Q: A methionine lies in a target loop, with several binder side chains gathered around it. What are the two proteins?

A: The target is a HicB-like antitoxin domain-containing protein from unclassified Desulfobacteraceae, possibly just one domain of it. The binder is a nanobody. Every structure and outcome here is computed, and none comes from an experiment.

Q: These are the sequences, each numbered sequentially rather than by an antibody scheme.

Target: MLQNYPVNIIPDENSTVIACFPDVPEAMTVGTDEANALEWAQDALVVALSSYMDDRRDIPEPSFPEPGQKTVPLPSSFAVKLKIYQTKHHQIIKEAA

Starting binder: QVQLVEYGGGSVQAGGYLRLSCVASGSISSFLLNGWYRQAPGKERELVASINRGLYILYADSVKGRFTISRDNAKNTVYLQMNSLKPEDTAVYYCAAITGRRKLKKYWGQGTQVTVSS

Folding the sequences together gives this model.
Amino acid sequence: MLQNYPVNIIPDENSTVIACFPDVPEAMTVGTDEANALEWAQDALVVALSSYMDDRRDIPEPSFPEPGQKTVPLPSSFAVKLKIYQTKHHQIIKEAA
Amino acid sequence: QVQLVEYGGGSVQAGGYLRLSCVASGSISSFLLNGWYRQAPGKERELVASINRGLYILYADSVKGRFTISRDNAKNTVYLQMNSLKPEDTAVYYCAAITGRRKLKKYWGQGTQVTVSS
Repeated sequence: MLQNYPVNIIPDENSTVIACFPDVPEAMTVGTDEANALEWAQDALVVALSSYMDDRRDIPEPSFPEPGQKTVPLPSSFAVKLKIYQTKHHQIIKEAA
Repeated sequence: QVQLVEYGGGSVQAGGYLRLSCVASGSISSFLLNGWYRQAPGKERELVASINRGLYILYADSVKGRFTISRDNAKNTVYLQMNSLKPEDTAVYYCAAITGRRKLKKYWGQGTQVTVSS
């Protein structure tokens, strides 16, 4: 199952655009236009979520998209890696309790 | 209220270097995005580099490989190291920061002039 994170596209000054992830605020990015911002936002999202795994944290789950939001899919191979991590991470927490 | 002040601008010959600093009045660890923009005479302000809280860094194609953005949370400062400067890098350089969660606030510095002569 692909994970799609909702993203808000917000006008910045002049023609620049901000991509803001409600679920992963660390992945906020800026681009020269919407297409550019969405492209860089996917990379920024992967980097941010990778840091969650490095720090042994729970992965922020994507909210259901609201009207007016766009979505950013994770690359397929990364989504698989993330799911495996999250499954093992939740199992470790259950066994420690 | 956040205030940003740029330092380090000046005049330099082509091929030279400058290091810009953006000092914040509050803790920069709360900033979601820091950016450097520039505005050349007769042109619109353009993004030069950005660094987000997750440490994803982005550069404009025109400066990639020559400029480096970084943050120092202990000094509340964001830097732009500018190497191999060209006359086309001449502009007023502005730092910017975005804070907040539901209501985002963007703050700008007053700008610092960078002049690169051939």

How do they meet?

A: The binder's CDR1 and CDR3 loops gather around that methionine, target M28. CDR2 reaches the backbone of target E26 and the helix bearing W40, while framework residues meet target D12, E13 and N14. Each round alters the best design so far, the incumbent, and is compared with it.

Q: What comes of N52W and Y56V, both in CDR2?

A: A large predicted loss. Binder N52 hydrogen-bonds to the backbone of target E26 and M28, and binder Y56 rests against target T29, D43 and A44. After the swaps, no reliable binding arrangement emerges. Tryptophan may be too bulky and valine too short, but their effects cannot be separated.

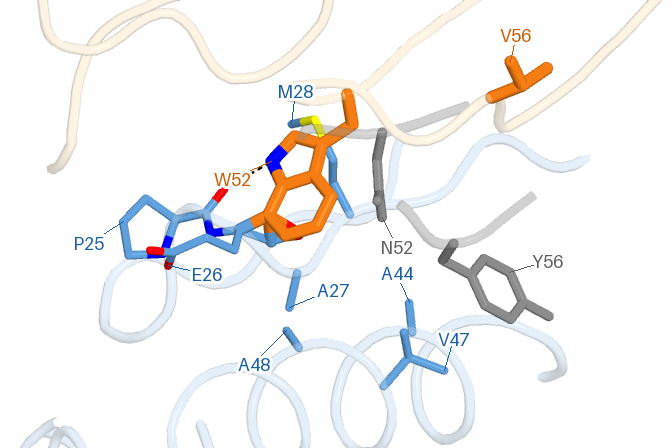
Binder swaps N52W and Y56V near target E26, M28 and A44, with old side chains gray, new ones orange and target residues blue. In every panel, a dashed line is a polar contact in that particular model; some don't hold up in repeat predictions, and the text doesn't count them.

Q: And L33Y in CDR1, with Y56W?

A: Computed binding goes down sharply, so the start remains the incumbent. Binder L33 lies against target M28, and Y56 against the helix. With both enlarged, the nanobody has no dependable placement. Crowding at either position is plausible.

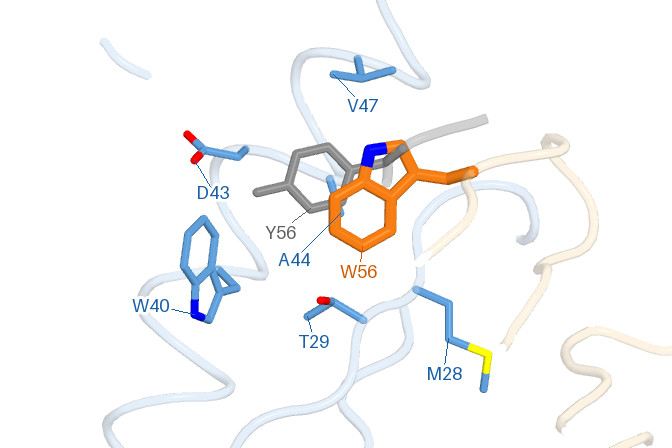
Binder swap Y56W near target T29, W40, D43 and A44.

Q: What does G54S do in CDR2?

A: It is predicted to strengthen binding and becomes the incumbent. Glycine offers only a backbone hydrogen bond to target E26. Serine also bonds to that residue's backbone and adds packing against target A48, while binder L33 picks up target T29. A small polar side chain seems to fill spare room here.

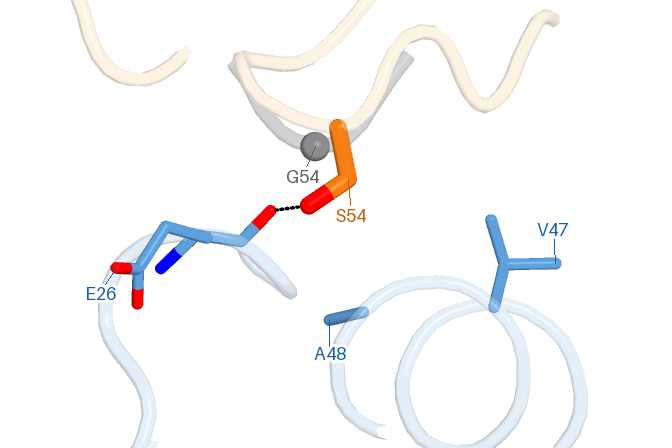
Binder swap G54S beside target E26, V47 and A48.

Q: How does L104G in CDR3 fare?

A: It is expected to hurt badly and is dropped. The leucine sits against target M28, and without it no trustworthy complex is modelled. Glycine removes hydrophobic surface and loosens the backbone, and either could unsettle the loop.

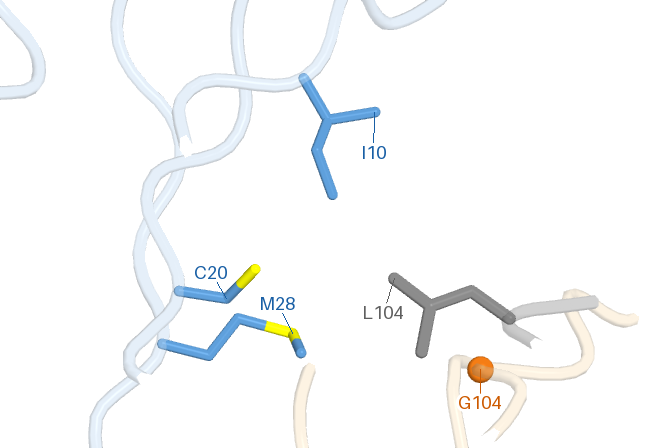
Binder swap L104G near target I10, C20 and M28.

Q: What about L58N in CDR2, with I98F in CDR3?

A: The pair gives a predicted gain and is carried forward. Binder L58 touches target V30 and W40; asparagine gives up V30 but hydrogen-bonds to W40 while still lying against it. Phenylalanine keeps the isoleucine's contact with target I18 but leaves M28.

Elsewhere, binder L33 gains target V30, Y56 gains target W40 and L104 gains target I10, while binder Y37 loses packing on target D12 and E13. The interface appears to resettle, and neither swap can take sole credit.

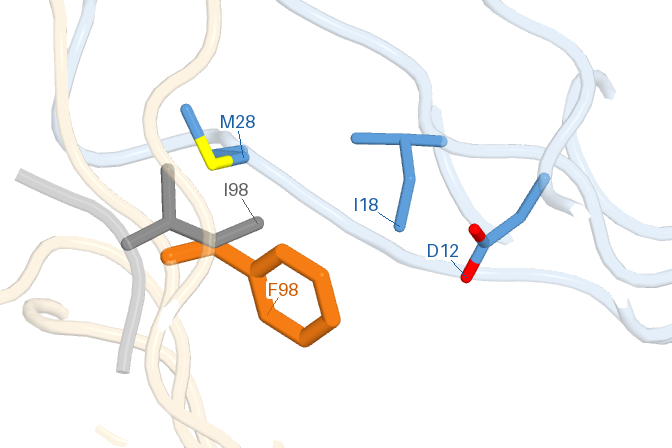
Binder swap I98F near target D12, I18 and M28.

Q: What follows from N58W, with T99W in CDR3?

A: Computed binding goes down, and the incumbent stays. Tryptophan at binder position 58 covers target V30 and W40 but lacks the hydrogen bond. Binder T99 grazes target M28, whereas its replacement finds no lasting contact. Binder Y37 recovers its packing, but L33 loses target T29 and V30, and Y56 loses T29. The added bulk may displace neighbours.

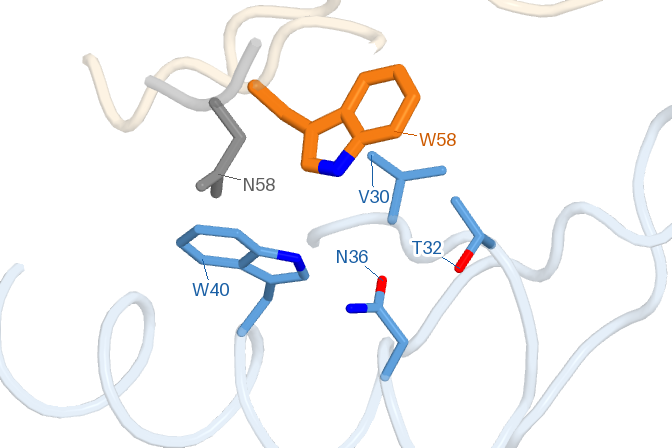
Binder swap N58W near target V30, N36 and W40.

Q: And S54G?

A: This reversal is expected to hurt and is not kept. Glycine still bonds to target E26, backbone to backbone, but the packing on target A48 disappears. Serine is thus favored in a second background.

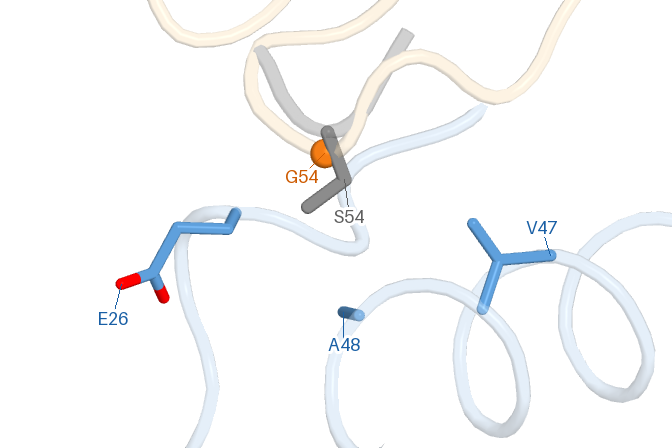
Binder swap S54G beside target E26, V47 and A48.

Q: What happens with S54L, plus R101W in CDR3?

A: Together they are predicted to weaken binding. Leucine touches target E26 and A48 but loses serine's hydrogen bond, and binder R53 comes away from E26. Tryptophan keeps the arginine's contact with target P25 and adds P22. The extra nonpolar contact may not repay the lost bond, though either swap could be responsible.

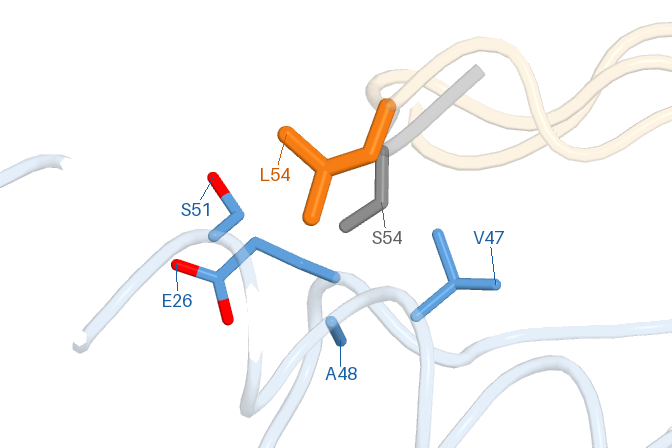
Binder swap S54L near target E26, A48 and S51.

Q: How about L55G in CDR2?

A: Computed binding is essentially unchanged, so the incumbent stands. Neither leucine nor glycine holds a contact with the target, which probably explains the tolerance. Binder Y56 slips off target T29 at no evident cost.

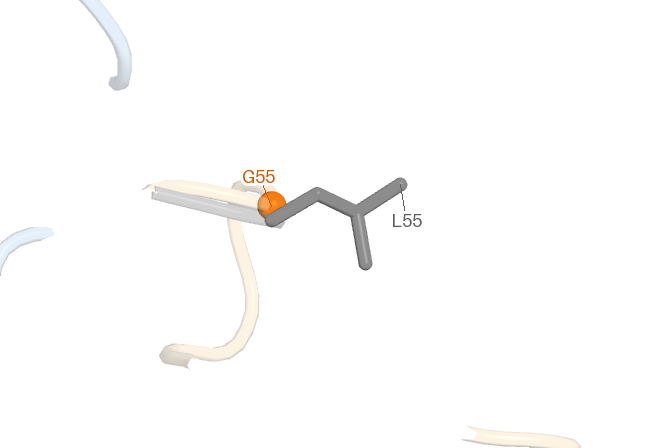
Binder swap L55G, with no target residue near enough to be drawn.

Q: What do N52S and S54T do together?

A: They bring a large predicted loss. Serine at binder position 52 only brushes target E26 and M28, where asparagine bonds to their backbone. Threonine at 54 touches target E26, A48 and S51 but also lacks its predecessor's hydrogen bond. Binder R53 loses target E26, and Y56 loses target T29. CDR2 seems to have shed its polar anchoring.

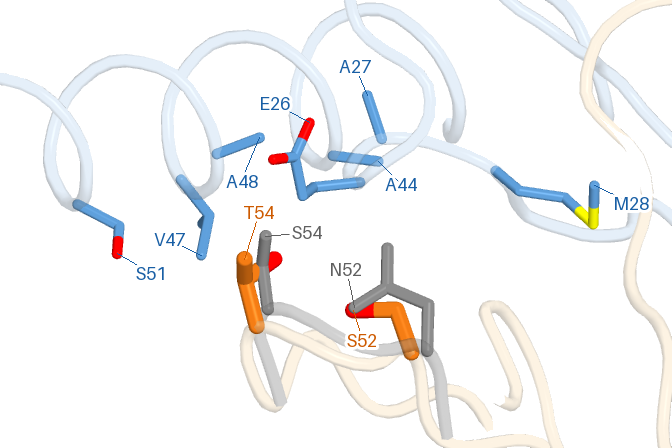
Binder swaps N52S and S54T near target E26, M28, A48 and S51.

Q: And T99I alone?

A: It is expected to hurt and is set aside. Threonine's faint touch on target M28 gives way to no stable contact. So small a change at the interface does not explain the result; an effect on the shape of CDR3 is possible.

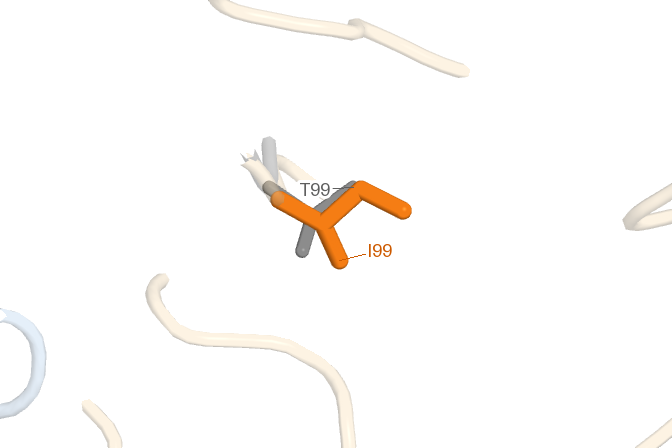
Binder swap T99I, with no target residue within drawing range.

Q: What is the outcome of N58R with F98L?

A: Computed binding goes down. Arginine stays against target W40, trading the hydrogen bond there for bonds to target N36 and the backbone of V30. Leucine keeps target I18 and adds M28. However, binder Y56 loses target T29 and W40, and binder L104 loses target I18. New contacts apparently need not help when neighbours lose theirs.

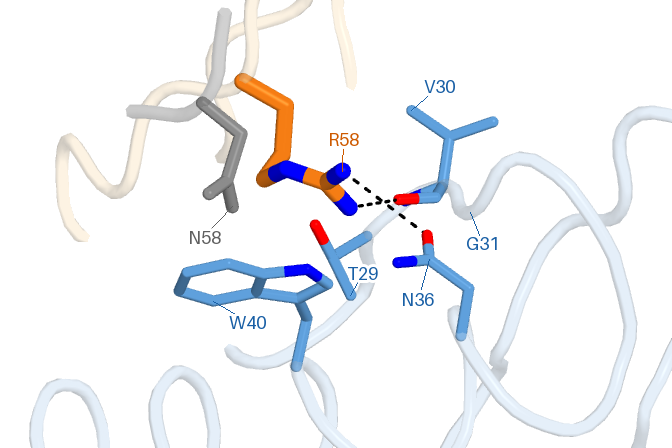
Binder swap N58R near target V30, N36 and W40.

Q: How do F98Y and G100L, both in CDR3, turn out?

A: They are predicted to strengthen binding, making a new incumbent. Tyrosine keeps the ring against target I18 and adds packing and a hydrogen bond with target D12, whose carboxylate suits a hydroxyl partner. Leucine settles on target M28, which the glycine scarcely reaches, although binder R101 loses target P25. Both swaps make chemical sense, but neither is tested alone.

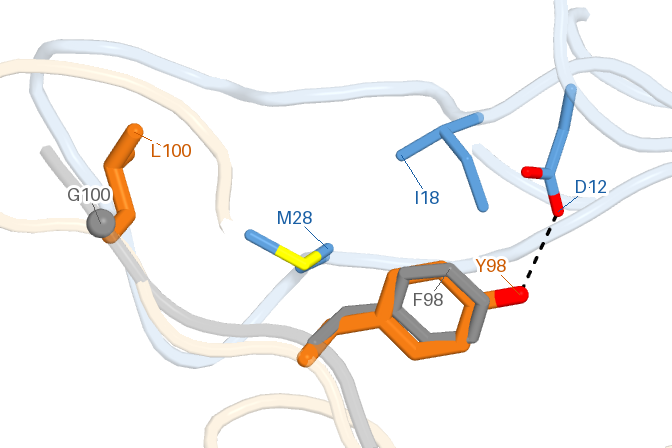
Binder swaps F98Y and G100L near target D12, I18 and M28.

Q: What does N52S do by itself?

A: It gives a predicted loss and is dropped. The hydrogen bonds to the backbone of target E26 and M28 again dwindle to a light touch. Binder S54 gains packing and a backbone bond with E26, evidently too little to compensate. Serine is probably too short to do the work of asparagine's amide.

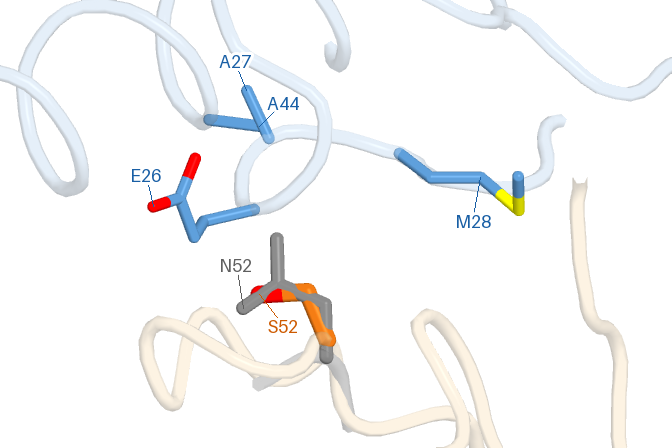
Binder swap N52S near target E26, A27 and M28.

Q: And L32I in CDR1?

A: That swap is predicted to weaken binding. Isoleucine keeps leucine's contacts with target P25 and M28 and even adds E26, so the contacts do not account for the result. Branching closer to the backbone may suit this loop less well.

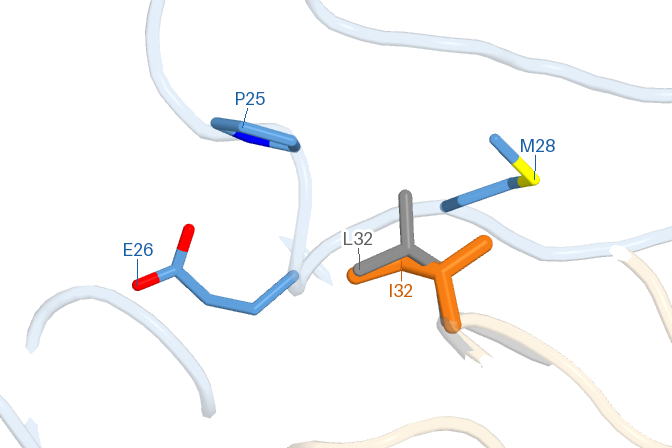
Binder swap L32I near target P25, E26 and M28.

Q: What about Y56G, with K103E in CDR3?

A: Computed binding goes down steeply. In the incumbent, binder Y56 lies along target W40, D43, A44 and V47 and hydrogen-bonds to D43. Glycine retains just a glancing contact with V47, and binder S54 loses its bond to the backbone of target E26. Neither lysine nor glutamate at binder position 103 holds onto the target. Removing the ring is the likelier cause, though the charge reversal may contribute near so acidic a site.

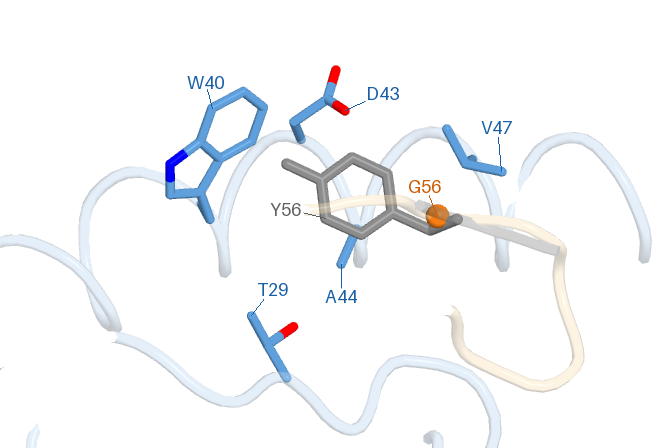
Binder swap Y56G near target W40, D43, A44 and V47.

Q: Which design comes out best overall?

A: The one carrying G54S, L58N, I98Y and G100L. It shows a large predicted gain over the start, and its interface is modelled with confidence.

Final binder: QVQLVEYGGGSVQAGGYLRLSCVASGSISSFLLNGWYRQAPGKERELVASINRSLYINYADSVKGRFTISRDNAKNTVYLQMNSLKPEDTAVYYCAAYTLRRKLKKYWGQGTQVTVSS

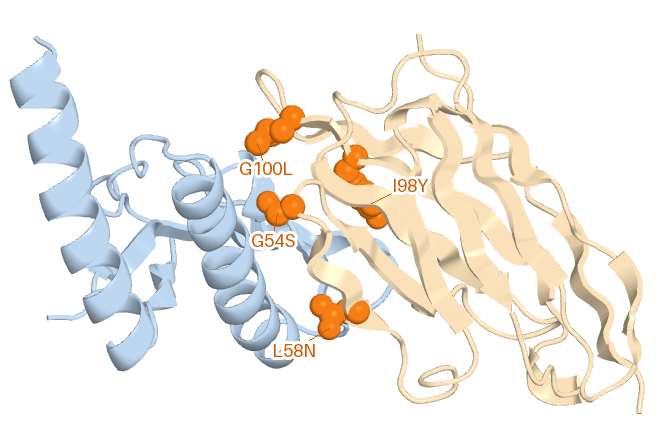
The whole final complex, with the target pale blue, the binder pale orange and side chains that differ from the start as orange spheres.

Q: What does this target want from a binder?

A: The predictions favor hydrophobic cover for target M28, supplied by binder L32, L33, L100 and L104, with L104 also reaching target I10 and I18. The backbone at target E26 and M28 calls for compact hydrogen-bonding partners: asparagine at binder position 52 and serine at 54.

Along the target helix, they favor tyrosine at binder position 56, with asparagine at 58 beside target W40, although neither is isolated by a single swap. The acidic target pair D12 and E13 is met by hydrogen bonds from binder Y37 and Y98 to D12, and by salt bridges from binder K106 to both.

They argue against stripping binder L104 or Y56 down to glycine, shortening N52, or putting isoleucine at 32 or 99. Larger residues at binder positions 33, 52, 54, 56 and 58 also fare poorly, though only in paired swaps, while position 55 tolerates glycine. Overall, the predictions favor side chains that add contact while preserving the backbone hydrogen bonds and their neighbours' packing.